The target was a DUF2442 domain-containing protein from Leptolyngbyaceae.

Target sequence: MLRNKAINAHYDRERKALVVDFADGSAGIWPVRLLEMVRYDGNAWVPVEATEAQLEAVELGGEHIYWDELGQDFRISDLKAGIYGREPWMAKIQQQMAIAS

Starting minibinder: SEKGKRKIKRVIKRLINKSKEIIDKVKDPEKVKKLIEILKAILAKPVITKRTVREAFDYIKGLGNPELLYLVEDGKIELKEIGFDVDSKNLNN

The predicted pose of the binder on its target:
């Protein structure tokens, strides 16, 4: 059931967050620090450093958002389900959120 | 075409990245390794055709991996939006 389709994506500098607007007028907001930004260097997944200008270049395509220059691609339904990266990243984020709360 | 080619490449790169993520978890990592090489070869071509992309998608279907199949369906939708319909009877475009 996909009637609540994503219609726009942008980066909010003040919140340092990805914002995705949906057809029903709702929005998803995800602080970029939650998103696993890594690139495979041929041997290991290594962190990607992003400038705010690079983050502003986010694009929407189908069920995905892209940061093409950064080589990053996130599935919107994963973001809605609280899935921001691979299992080791998710474990780290969950630990950090438990400490901060 | 250059913008269309960029979007096709995004779909292919997404599949490469997922394949690298799952290769250590699958029953037949050699088939996933071959898939990665097929997908990289598509990215290296000066012209990416519907037939070549469809053949890669069909290879993925033969693997039966749910995470890759899901991305194939996402990719078909995204490519159809730009007129690159890999399920078309006419694969000349």

All structures and changes in binding described here were computed, not measured.

For R10I/Y70R, predicted binding to the target was much higher. In binder helix 1, Arg10 had formed salt bridges with the target's Glu59 and Asp68 and rested on Tyr66. Ile10 packed against Tyr66 and Asp68, while binder Lys13 picked up a bridge to Asp68 and binder Asn17 slipped off target Trp45. In helix 4, Arg70 lay against target Arg75, as the tyrosine had. Isoleucine may have suited the aromatic surface while leaving Asp68 available to Lys13, but neither substitution was tested alone. This variant became the parent.

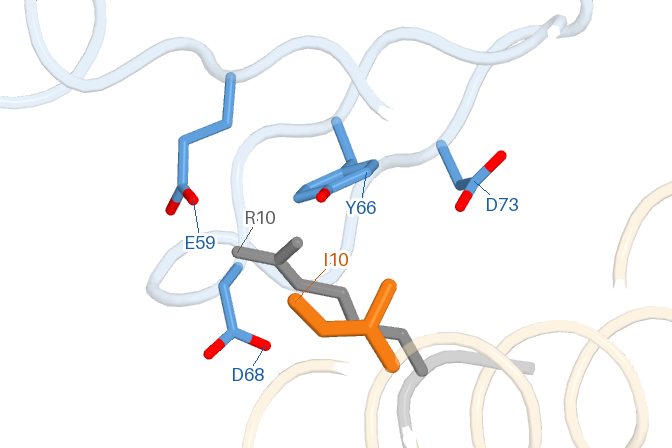
R10I near target Glu59, Tyr66 and Asp68, with the old side chain in gray, the new one in orange and target residues in blue. These views use one predicted model apiece and draw its polar contacts as dashes; only those that persist from model to model count as bonds in the text.

Looking at K13H, the computed verdict was strongly unfavorable. The bridge to target Asp68 disappeared and His13 found no stable partner, although binder Asn17 returned to Trp45. Histidine is shorter than lysine and mostly uncharged, which probably made it a poor match for the carboxylate.

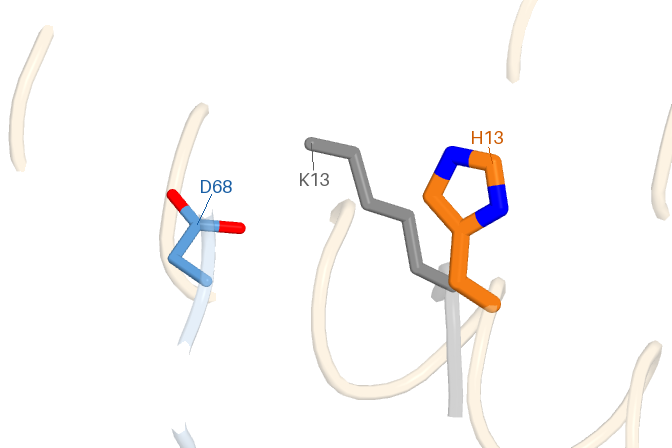
K13H beside target Asp68.

The predicted effect of I10Y on binding was sharply negative. Ile10 had fitted against target Tyr66 and Asp68, but with tyrosine the binder could not be placed reliably. The ring may have been too bulky and rigid for that space.

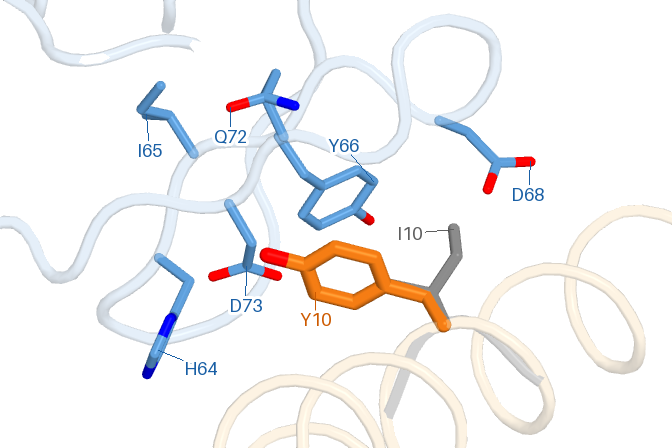
I10Y laid onto the parent's pose, near target His64, Tyr66, Asp68 and Asp73.

For E78D, modelled binding was much lower. Glu78, in helix 4, had touched target Gly61 and hydrogen-bonded to Tyr66, whereas the variant had no dependable binding mode. Aspartate keeps the charge but is one methylene shorter, so reach probably mattered.

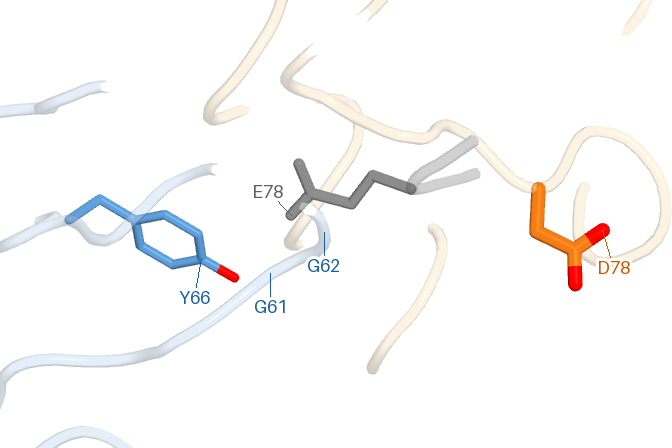
E78D overlaid on the parent's pose, with target Gly61, Gly62 and Tyr66.

The verdict on I10S was a large predicted loss. Ser10 still touched target Tyr66 but no longer Asp68, and binder Arg6 lost its own bridge to Asp68. A small polar side chain seemingly could not supply the packing surface of isoleucine.

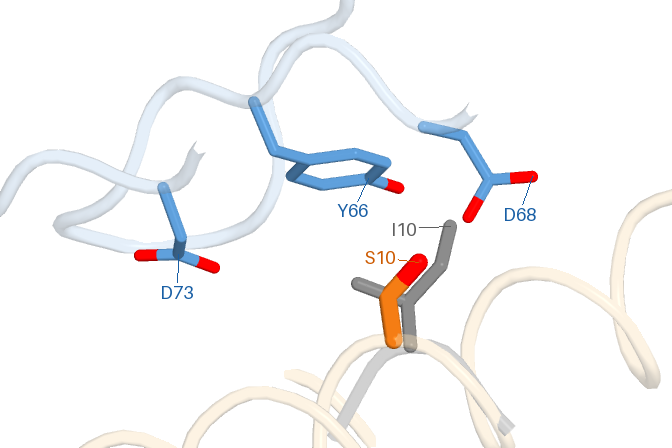
I10S with target Tyr66, Asp68 and Asp73.

K13Y had a strongly negative effect on computed binding. Tyr13 made no lasting contact in place of the bridge to target Asp68, and binder Ile10 also came away from that residue. New packing of binder Arg6 on Asp68 and binder Asn17 on Trp45 did not compensate. Together with K13H, this suggested that position 13 needed a positive charge on a flexible arm.

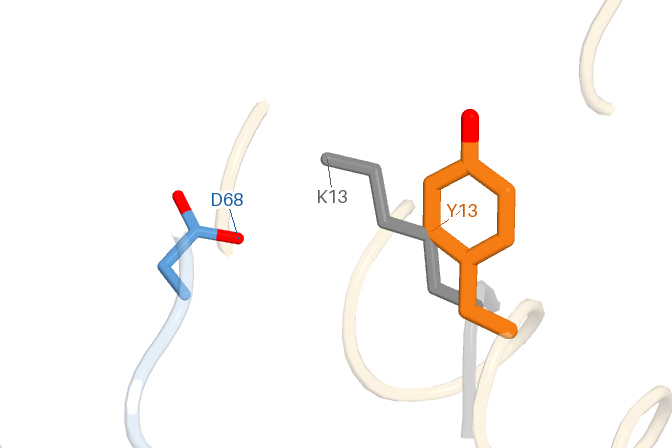
K13Y beside target Asp68.

For S19A, predicted binding was higher. Neither serine nor alanine at this helix 1 position made a persistent contact with the target, so the contacts did not explain the gain. Alanine favors helices more than serine does and may have steadied this one. The substitution was carried into the parent.

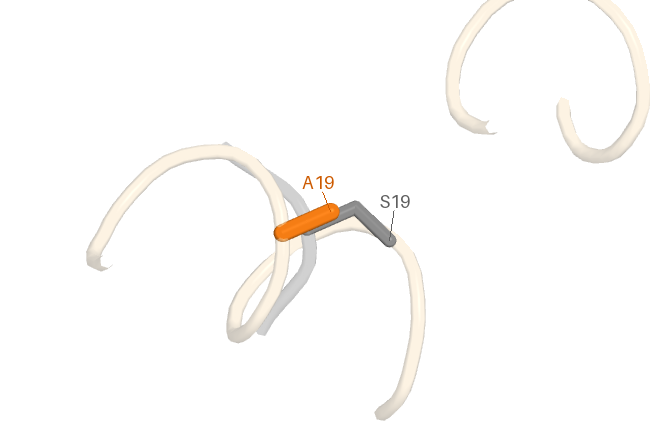
S19A, with no target residue close enough to be drawn.

Looking at R70E/D74H, the prediction was heavily unfavorable, with no convincing docked arrangement. In the parent, Asp74 of helix 4 had packed against and hydrogen-bonded to target His64 while bridging to Arg75. Binder Arg70 had sat close to that same positive Arg75, so glutamate might have looked like a better match. Losing the Asp74 carboxylate may have outweighed any such benefit, though the two effects could not be separated.

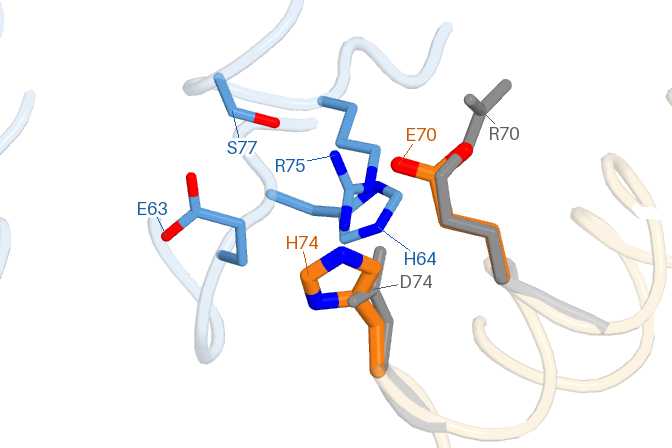
R70E/D74H laid onto the parent's pose, near target Glu63, His64 and Arg75.

The modelled effect of K7R/I10R on binding was negative. Lys7, in helix 1, had hydrogen-bonded to target Tyr66, whereas Arg7 only grazed it and the stretch from Leu60 to Gly62. Arg10 lay on Tyr66 and bridged to Asp68, but binder Lys13 lost its bridge there and binder Lys20 left target Trp45. Arg10 and Lys13 may have competed for one carboxylate, although the change at position 7 could also have been responsible.

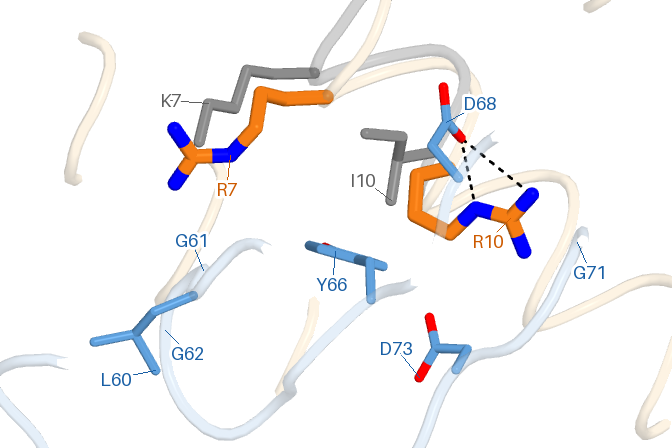
K7R/I10R with target Leu60, Gly61, Gly62, Tyr66 and Asp68.

With K7M, binding was expected to be lower. Methionine traded the hydrogen bond to target Tyr66 for packing, and again binder Lys13 lost Asp68 and binder Lys20 lost Trp45. The binder's Asp74 and Ile77 now met target Glu63, bringing two negative charges together. Both variants at position 7 hinted that the lysine's hydrogen bond helped to seat helix 1.

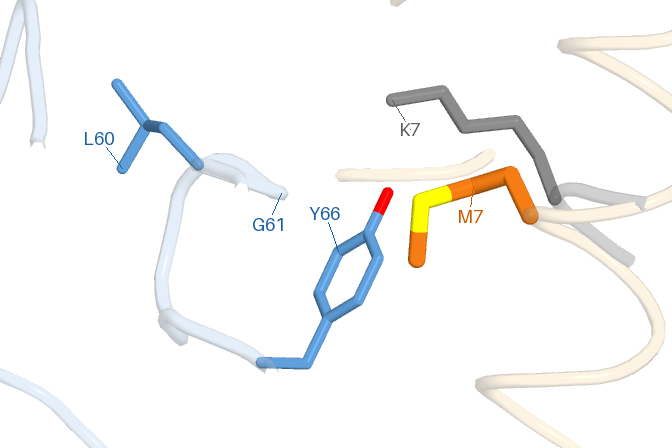
K7M near target Leu60, Gly61 and Tyr66.

On N17V, the computed verdict was unfavorable. Both side chains touched target Trp45, a contact that had come and gone for Asn17, so the contacts offered no clear reason. The β-branched valine may have been a less comfortable fit in helix 1.

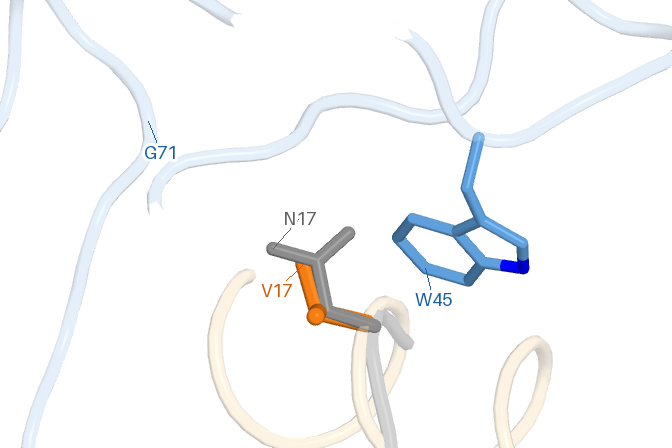
N17V with target Trp45 and Gly71.

The effect of R70Y/E81D on predicted binding was strongly negative, and the binder's placement became uncertain. In the parent's helix 4, Arg70 had leaned on target Arg75 and Glu81 had only brushed Gly62. The result was consistent with Arg70 being useful despite the neighboring like charge. However, the starting design had docked with Tyr70, and a cost from the shorter Asp81 could not be excluded.

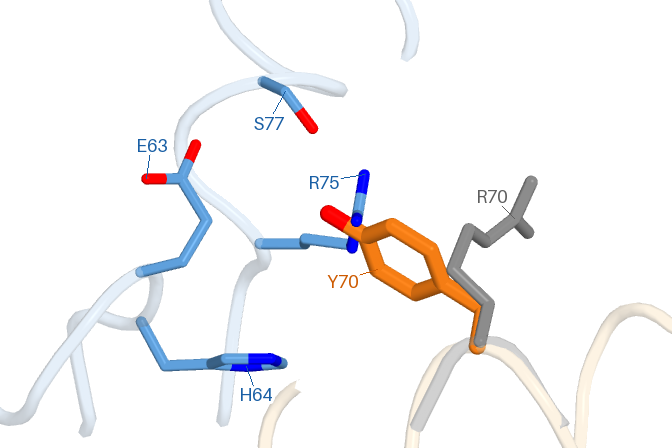
R70Y overlaid on the parent's pose, near target Glu63, His64, Arg75 and Ser77.

For D74E, computed binding was far lower. Asp74 had engaged both His64 and Arg75 of the target, while the glutamate variant gave no trustworthy complex. Since the charge was unchanged, the extra methylene probably put the carboxylate out of position.

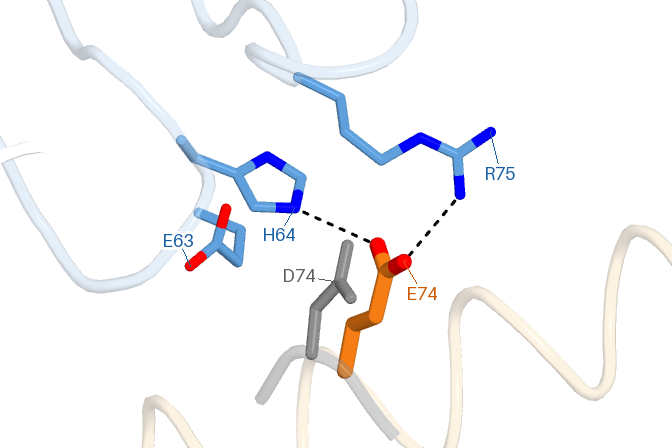
D74E with target Glu63, His64 and Arg75.

Looking at R14K/N17Q, the modelled verdict was very unfavorable, with no well-defined bound position. Arg14, in helix 1, had packed against target His64 and Asp73, hydrogen-bonding to the first and bridging to the second, while Asn17 had touched Trp45. Lysine lacks the broad guanidinium group that likely served both partners at once, though the longer Gln17 may have shared the blame.

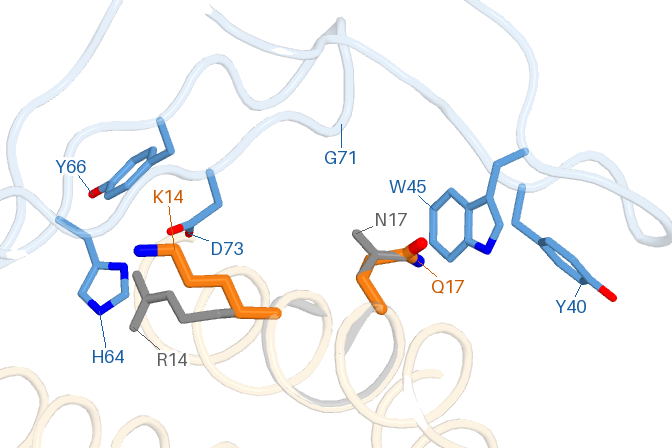
R14K/N17Q laid onto the parent's pose, near target Trp45, His64 and Asp73.

K20Y had a positive effect on predicted binding. Lys20 had rested against the target's Tyr40 and Trp45, and Tyr20 kept both partners. An aromatic ring presumably complemented this aromatic pair better than a flexible, charged chain. This variant became the parent.

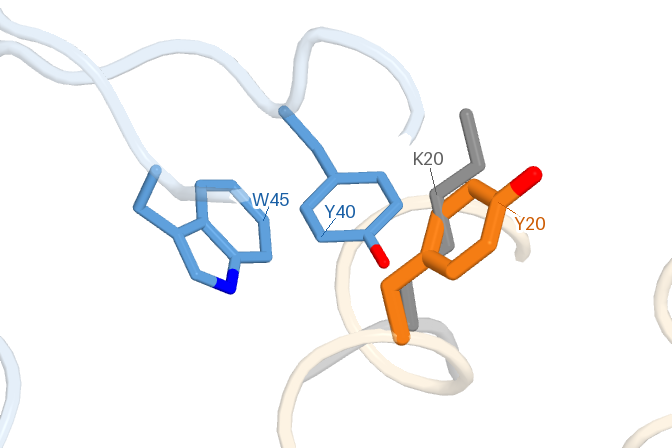
K20Y beside target Tyr40 and Trp45.

For R14G/Y20I, expected binding was much lower, and no reliable complex emerged. Glycine removed the side chain that had held target His64 and Asp73, and it also tends to destabilize helices. Isoleucine removed the ring facing Tyr40 and Trp45. Either could have hurt, although both variants lacking Arg14 had fared badly.

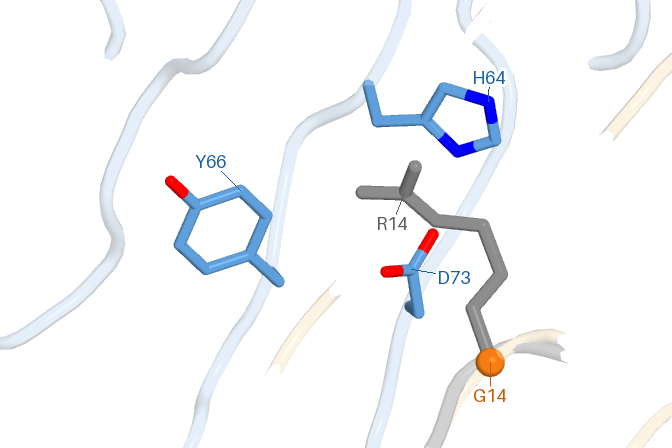
R14G overlaid on the parent's pose, with target His64, Tyr66 and Asp73.

The best design overall carried R10I/S19A/K20Y/Y70R. It had a confidently modelled interface and was predicted to bind far better than the start.

Final sequence: SEKGKRKIKIVIKRLINKAYEIIDKVKDPEKVKKLIEILKAILAKPVITKRTVREAFDYIKGLGNPELLRLVEDGKIELKEIGFDVDSKNLNN

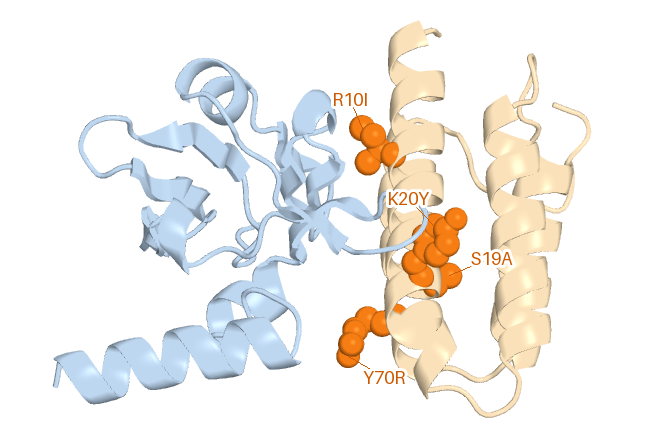
The whole final complex, with the target in pale blue, the binder in pale orange and the side chains that differ from the start as orange spheres.

Against this target, the predictions favored a largely basic helix 1 with well-fitted packing residues. The binder's Arg6 paired with target Glu59 and Asp68, Lys7 with Tyr66, Lys13 with Asp68, and Arg14 with His64 and Asp73. Binder position 10 did best with a medium-sized hydrophobic side chain against Tyr66, position 20 with an aromatic ring against Tyr40 and Trp45, and position 19, outside the interface, with alanine. In helix 4, the preference was for acids of a particular length: Asp74 for target His64 and Arg75, and Glu78 for Gly61 and Tyr66. Arg70 belonged to the best design, but its contribution was never isolated.

The predictions argued against rings at binder position 13, tyrosine or serine at 10, valine at 17, and replacing Lys7 or, probably, Arg14. They also disfavored swapping aspartate and glutamate at 74 or 78, where keeping the charge was not enough.